Client: The target is a histidine kinase from a Chitinophagaceae bacterium, possibly a single domain of it: MPTIKDLLRSKNRKLITVSSSSSIFDALKIMAEANIGCLIVLDGDHYVGMFTERDYARKIVLEGRSSDSTTVNEIMVSDIPMLNSDDTIEVCSKIMTEKTLRYLPVFENSQLVNLISQSDIIKYTIDTQKSLIAHLQDYMNLK

The starting design is a 67-residue minibinder: PSPRTRRLVRELRAFMRRFGVDEEDAREYIRRLERKVERARDPDDRRLLRALIGDLREKIRRLEAAR

Modelled complex:
């Protein structure tokens, strides 16, 4: 069974973070510049939660709040299931579906090491299938 | 329409244009917007919110048709 560690070998992206005391406006700027939809939230060096584009739409825009005057810690999600890099991709997908989550934090030795998204799982699955198809095509061409 | 309602509509449209919207989120946005319509006192606010709900319903229809 493929694991999160297997998936992360092909992921070459730095962990993008924001301070819990940052404004939502500053958090959105970080997301736009990095072209990502989820930020890891830190208090100092400690992981305290996540902030997503979905959180912005639901908790700021639809609530009529100002992104300038609202901080990340006011609307971030802190009760997110934590994954270990040895967990299977299947377990990850099940948690995402059951809890309606698109992102989960990944830990190794009690330290946050990465973030996995539904998009990461889809891309890994597609890339794996492409590699298998190419291998089978090469086999057929040698015959 | 109130400044608050104008900002909400402008920002949600900009958000959906930039990040997209799937069927699940579109239905959630409609539910929340319908509650705002029920509570709105300004007819112009209700009209603006209902227009946004209409846009979301059309998006859902297009997503369903593409299945």
């Amino acid at each position: 069974m493929p694991t999160i560690k297997d998936l992360l070998r092909s992921k070459n992206r730095k962990l993008i973070t924001v301070s819990s005391s940052s404004s939502i406006f500053d958090a959105l700027k970080i997301m736009a510049e990095a072209n990502i939809g989820c930020l890891i939230v830190l208090d100092g060096d400690h992981y305290v939660g996540m902030f997503t584009e979905r959180d912005y739409a639901r908790k700021i825009v639809l609530e009529g709040r100002s992104s300038d005057s609202t901080t990340v810690n006011e609307i971030m999600v802190s009760d997110i299931p934590m994954l270990n890099s040895d967990d299977t991709i299947e377990v990850c997908s099940k948690i995402m579906t059951e809890k309606t989550l698109r992102y989960l934090p990944v830990f190794e030795n009690s330290q946050l090491v990465n973030l996995i998204s539904q998009s990461d799982i889809i891309k890994y699955t597609i890339d794996t299938q492409k590699s298998l198809i190419a291998h089978l095509q090469d086999y057929m061409n040698l015959k | 329409p109130s400044p608050r309602t104008r900002r909400l509509v402008r920002e949600l449209r900009a958000f959906m244009r930039r990040f997209g919207v799937d069927e699940e989120d579109a239905r959630e946005y409609i539910r929340r917007l319908e509650r705002k319509v029920e509570r709105a006192r300004d007819p112009d606010d209700r009209r603006l919110l209902r227009a946004l709900i209409g846009d979301l319903r059309e998006k859902i229809r297009r997503l369903e048709a593409a299945r």

How does it sit on the target?

Consultant: Its first two helices cover the target's helical stretch from E53 to E63. Binder L8, L12, Y29 and L33 gather around target V61 and L62, while binder F15 lies against target E53, Y56 and A57. Nearby, the binder's acidic D22, E24 and D25 meet a basic patch formed by target R54, R58 and R102. All structures here, and all verdicts on binding, are computed rather than measured.

Client: Taking that design as the reference, what about R7→S/K36→I? Binder R7 grazes target G64, R65 and S66, and K36 hydrogen-bonds to the backbone of target L62.

Consultant: This mutant is predicted to impair binding, so the reference stands. It has no reliable placement on the target. Isoleucine cannot make lysine's side-chain hydrogen bond, which may matter, but either mutation could be responsible.

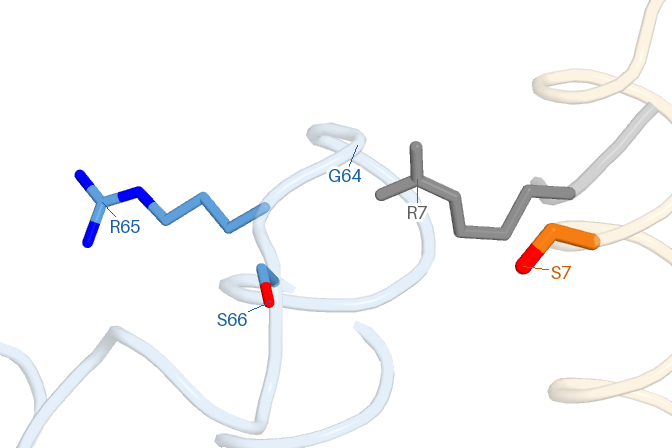
R7→S beside target G64, R65 and S66, with the old side chain gray, the new one orange and target residues blue. Throughout, dashed lines are the polar contacts of just the one model drawn; a bond that most other predictions lack is treated as absent in the text.

Client: And E11→Q? Binder E11 rests against target V61.

Consultant: The calculation favors it, and it becomes the reference. Q11 keeps the V61 contact, though binder R4 loses its hydrogen bond to the target's E63 backbone. The contacts don't explain the gain; perhaps a neutral amide is easier to place beside a hydrophobic residue.

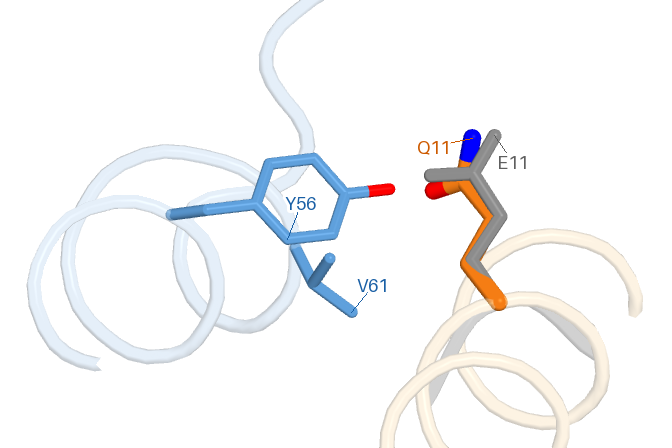
E11→Q with target Y56 and V61.

Client: Binder D22 forms a salt bridge with target R102, and E28 just reaches target R58. What happens with D22→V/E28→M?

Consultant: That is expected to be a much weaker binder and is dropped. Its position on the target is uncertain. Removing acids that face a basic patch is a plausible cause, though their shares can't be separated.

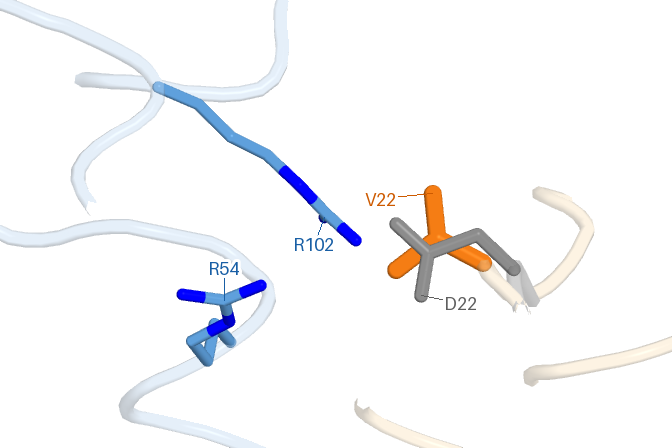
D22→V overlaid on the earlier design's pose, near target R54 and R102.

Client: How about F15→M/R18→Y/L33→K? Binder F15 touches target E53, Y56 and A57, and L33 touches target L62. Binder R18 leans on target A32 and hydrogen-bonds to its backbone and to target N35.

Consultant: It is far inferior by the score, and the reference stays. No dependable bound arrangement emerges. A lysine charge beside target L62 could be costly, as could losing the ring at 15, but no mutation is isolated here.

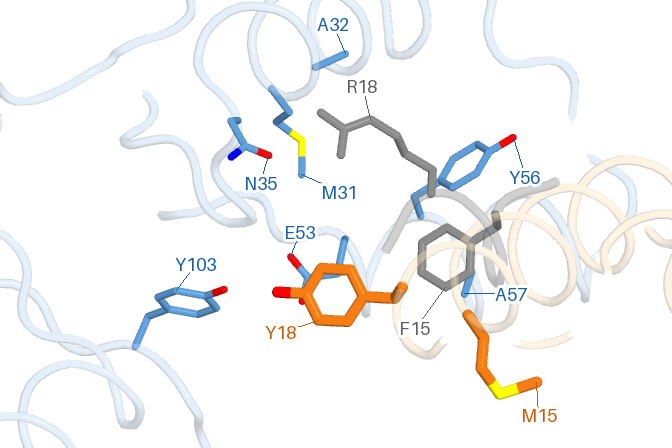
F15→M/R18→Y overlaid on the earlier design's pose, with target residues including A32, N35, E53 and Y56.

Client: What if R18→E comes alone, replacing that same arginine at target A32 and N35?

Consultant: It is predicted to be helpful and is carried forward. E18 only brushes target A32, and contacts shift elsewhere. Binder R4 regains its bond to the target's E63 backbone and touches target G64, whose backbone now bonds to binder R7. Binder R32 loses its bond to the target's R58 backbone and its salt bridge with target E63. The contacts of R18 seem dispensable, possibly because helix 1 settles better without them.

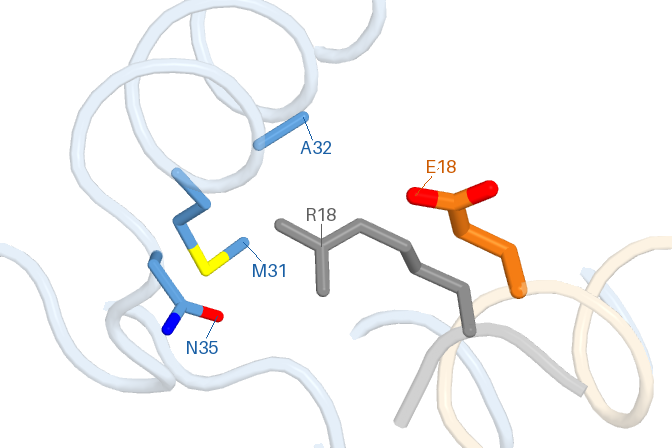
R18→E near target M31, A32 and N35.

Client: Then R4→Y/F15→W? Binder R4 has those contacts with target E63 and G64, but sits near the like charge of target R65. Binder F15 still covers target E53, Y56 and A57.

Consultant: The calculation strongly disfavors the pair, so neither is kept. The mutant can't be placed with confidence. Tryptophan may be too bulky for this site, or tyrosine may be a poor substitute for arginine's hydrogen bonding.

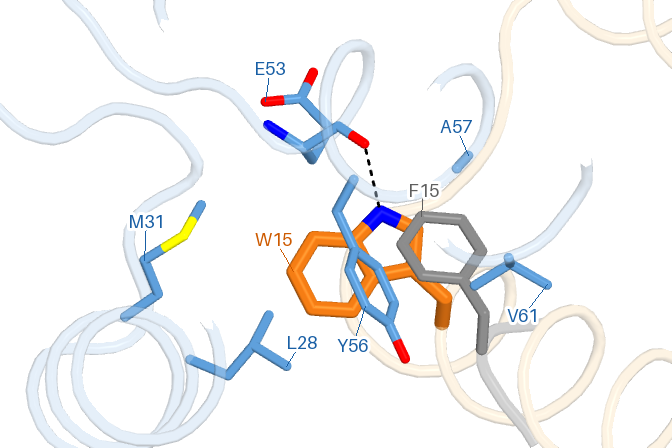
F15→W among target L28, M31, E53, Y56, A57 and V61.

Client: Consider L8→I/F15→Y/E18→M. Binder L8 contacts target L62, F15 lies on target E53, Y56 and A57, and E18 skims target A32.

Consultant: Together they are predicted to improve binding, giving a new reference. I8 reaches target L62, E63 and G64, although binder R4 leaves G64. Y15 holds target Y56 and A57, and M18 has no lasting contact. The broader packing of I8 may contribute, but credit belongs to the set.

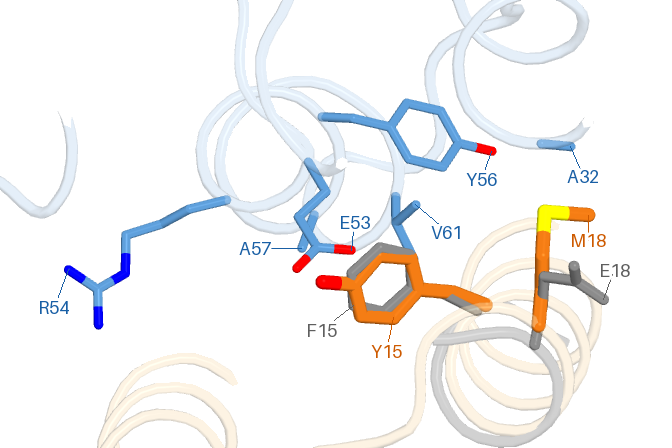
F15→Y/E18→M with target residues including A32, E53, Y56 and A57.

Client: Binder L12 now sits against target V61 and L62. How does L12→M fare?

Consultant: It is superior by the score and joins the reference. M12 touches the same residues, and binder D25 gains packing against target R54. Flexible methionine probably adapts better to this hydrophobic surface, though the unchanged partners leave that uncertain.

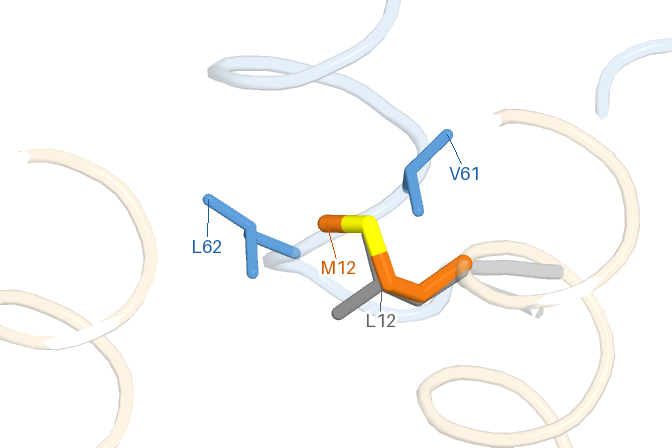
L12→M against target V61 and L62.

Client: What about E24→Q? Binder E24 makes salt bridges with target R54 and R102.

Consultant: It is predicted to be harmless but no gain, so E24 stays. Q24 has no persistent target contact. Those bridges apparently add little, perhaps because exposed charges interact about as well with water.

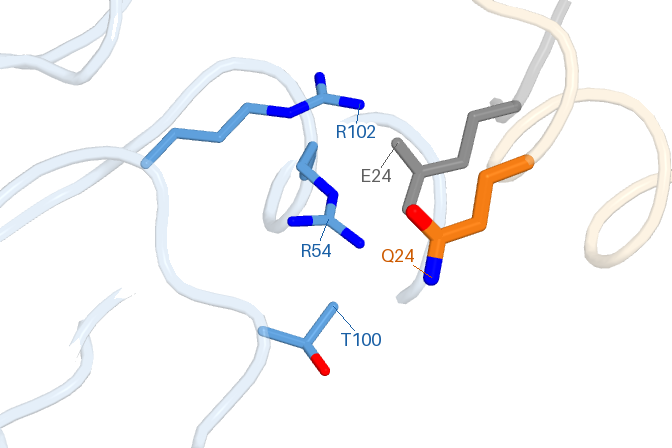
E24→Q near target R54, T100 and R102.

Client: And F19→E, where the binder's ring lies against target L28, M31 and E53?

Consultant: That is expected to be a weaker binder, and F19 is retained. E19 makes only glancing contact with target E53, and binder D25 loses its packing on target R54. The likely trouble is giving up hydrophobic contact while bringing one acid near another.

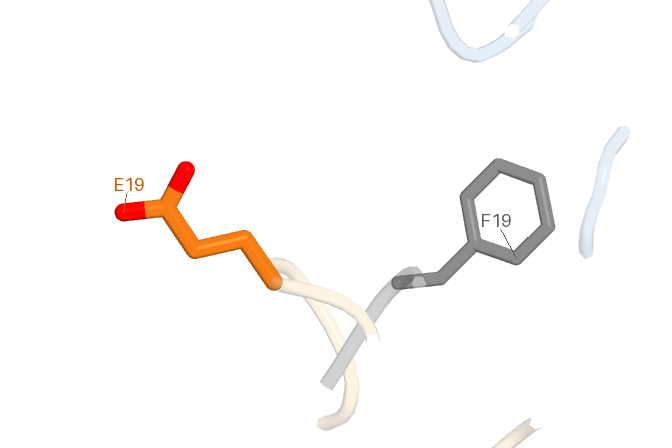
F19→E, with the old binder overlaid on the new pose.

Client: In the current reference, binder Y15 touches target E53, Y56 and A57. What does Y15→L do?

Consultant: The calculation rates it about equal, and the reference keeps Y15. L15 covers target Y56 and A57, and binder F19 picks up target A32, while binder I8 and K36 lose contacts with target E63. An aromatic ring seems optional if the side chain still covers this surface.

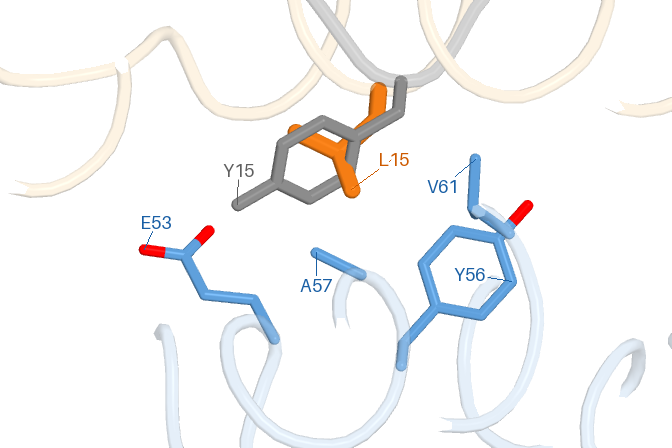
Y15→L with target E53, Y56, A57 and V61.

Client: Back at binder E24, paired with target R54 and R102, what about the hydrophobic E24→L?

Consultant: Predicted binding is essentially unchanged, as is the reference. L24 finds no stable partner, suggesting that there is no useful hydrophobic site within its reach.

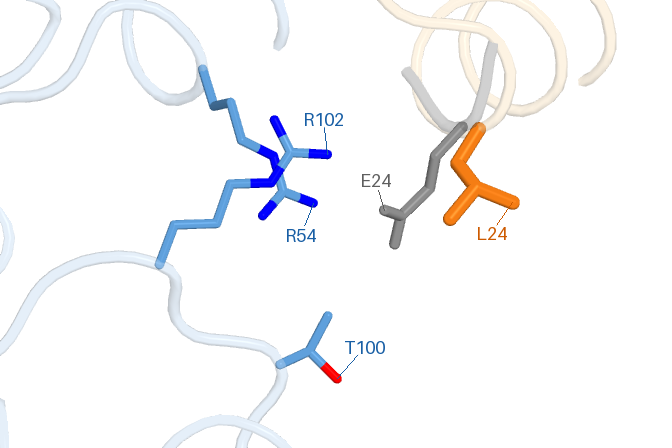
E24→L near target R54, T100 and R102.

Client: And E24→D, which keeps the charge that meets those target arginines?

Consultant: It is level by the score and isn't adopted. The shorter acid makes no sustained contact. Since glutamine, leucine and aspartate all give up the bridges without a clear cost, position 24 appears to carry little of the interface.

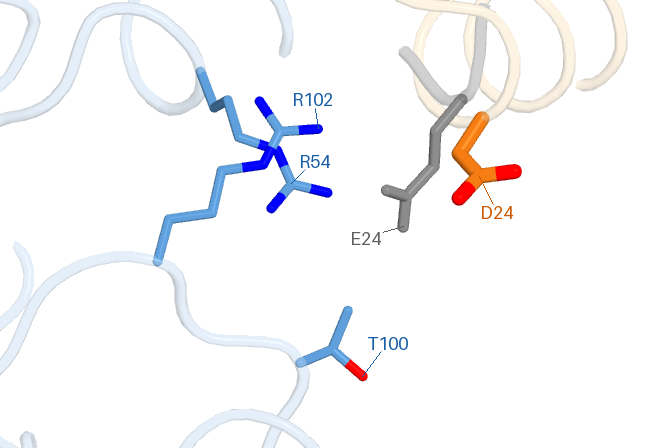
E24→D near target R54, T100 and R102.

Client: What of R4→H/Q11→E/E24→V? Binder R4 bonds to the target's E63 backbone, Q11 touches target V61 and bonds to the target's R65 backbone, and E24 bridges target R54 and R102.

Consultant: This mutant is predicted to be harmful and is set aside. H4 touches target G64, E11 keeps V61 without the backbone bond, and V24 grazes target T100. Binder R7, I8 and D25 also lose some packing. Reversing the earlier gain at 11 is a reasonable suspect, since glutamate lacks glutamine's hydrogen-bond donor, but the other mutations may contribute.

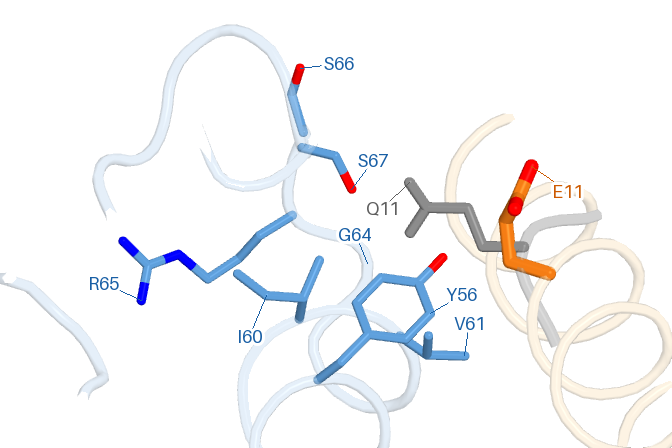
Q11→E with target residues including V61, G64 and R65.

Client: How does Y15→H/D22→Q/D25→M compare? Binder Y15 covers target E53, Y56 and A57. Binder D22 bridges target R102, while D25 bridges target R54 and R102 and also packs against R54.

Consultant: It is predicted to impair binding severely, leaving the reference in place. H15 keeps the same partners and M25 still lies against R54, but Q22 scarcely reaches R102, and the salt bridges of both aspartates are gone. Lost charge pairing is the likeliest explanation, although histidine can't be cleared.

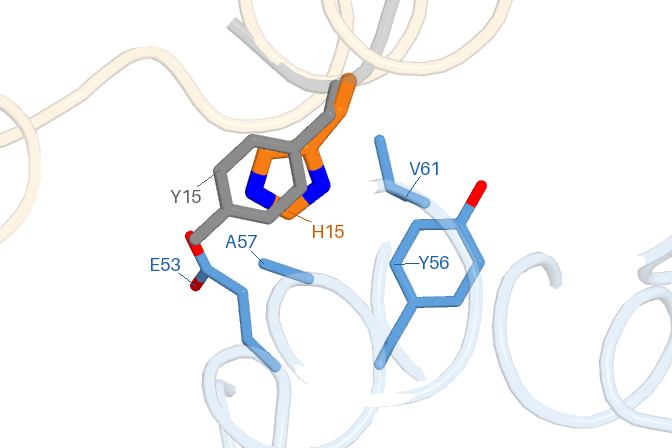
Y15→H with target E53, Y56, A57 and V61.

Client: Binder K36 bonds to the target's L62 backbone and forms a salt bridge with target E63. What does K36→F do?

Consultant: The mutation is predicted to be neutral and isn't kept. F36 lies against target L62 and binder R32 bonds to the target's R58 backbone, while binder I8 and D25 lose packing, so gains and losses may cancel.

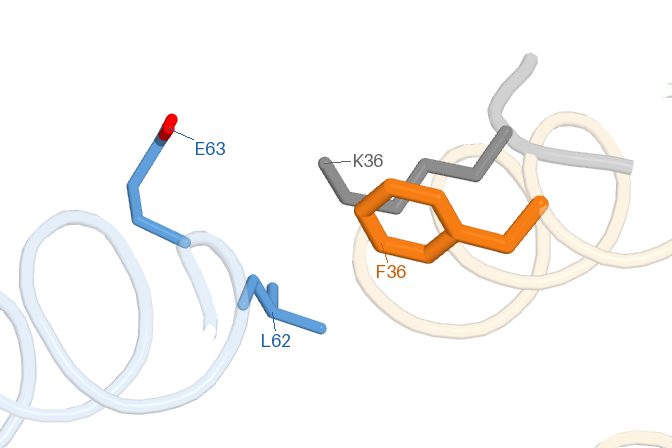
K36→F beside target L62 and E63.

Client: And Y29→D/R32→A? Binder Y29 contacts target A57 and L62. Binder R32 lies against target L62 and R58, close to the latter's positive charge.

Consultant: This is expected to be a stronger binder and becomes the reference. D29 forms a salt bridge with target R54, while the binder's A32 hardly meets target L62. Target R54 also gains a salt bridge from binder E28 and a hydrogen bond from binder Y15. Adding an acid and removing a repelling arginine plausibly outweigh the lost packing, though neither is assessed alone.

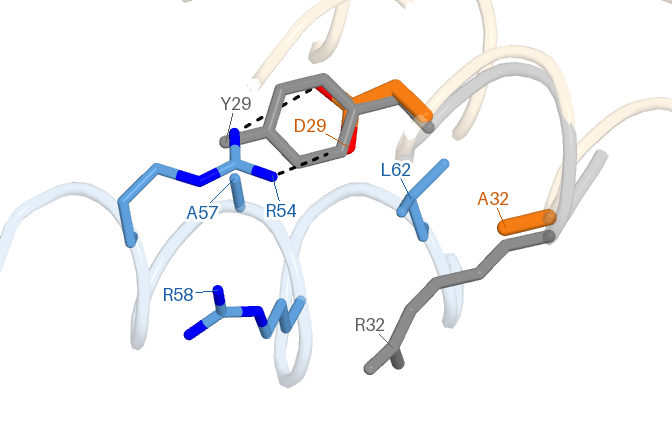
Y29→D/R32→A with target R54, A57, R58 and L62.

Client: What about R41→E/D44→G? Neither binder residue, in a loop and helix 3 respectively, has a regular target contact.

Consultant: The calculation has no clear preference, so the reference stands. Neither new residue engages the target, which probably explains the tie, although binder R4 loses a salt bridge with target E63.

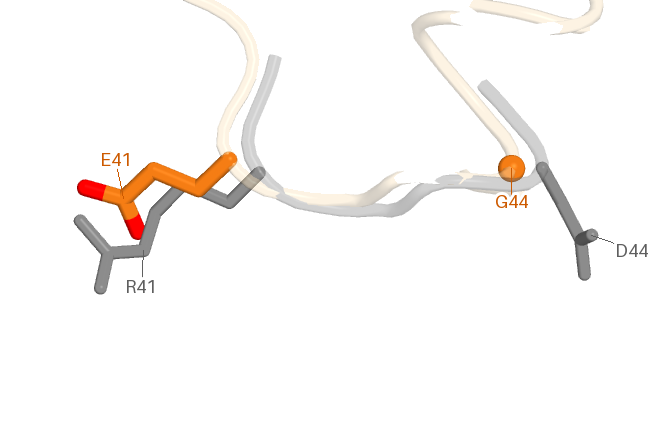
R41→E/D44→G on the binder.

Client: Which design is best overall?

Consultant: The one carrying L8→I/E11→Q/L12→M/F15→Y/R18→M/Y29→D/R32→A. It is far superior to the start by the score, with a confidently predicted interface: PSPRTRRIVRQMRAYMRMFGVDEEDAREDIRALERKVERARDPDDRRLLRALIGDLREKIRRLEAAR

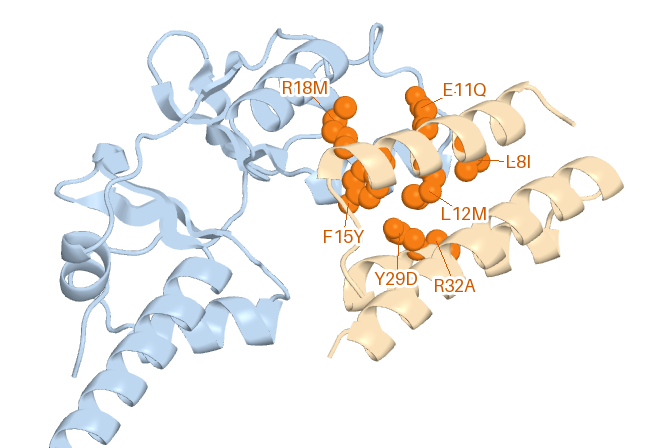
The final complex, with the target pale blue, the binder pale orange and side chains that differ from the start as orange spheres.

Client: What does this target want from a binder?

Consultant: The predictions favor hydrophobic cover beside an acidic cluster. Binder I8, M12 and L33 surround target V61 and L62, tyrosine or leucine at 15 covers target Y56 and A57, and F19 meets target L28 and M31. Acids at binder 22, 25, 28 and 29 face target R54, R58 and R102. Glutamine is preferred to glutamate at 11, while position 24 is tolerant and 36 accepts phenylalanine.

They argue against glutamate at 19, arginine at 18 and stripping the acidic cluster. On the less certain evidence of combined mutations, they also disfavor tryptophan at 15 and positive charge at binder 32 or 33, next to target R58 and L62.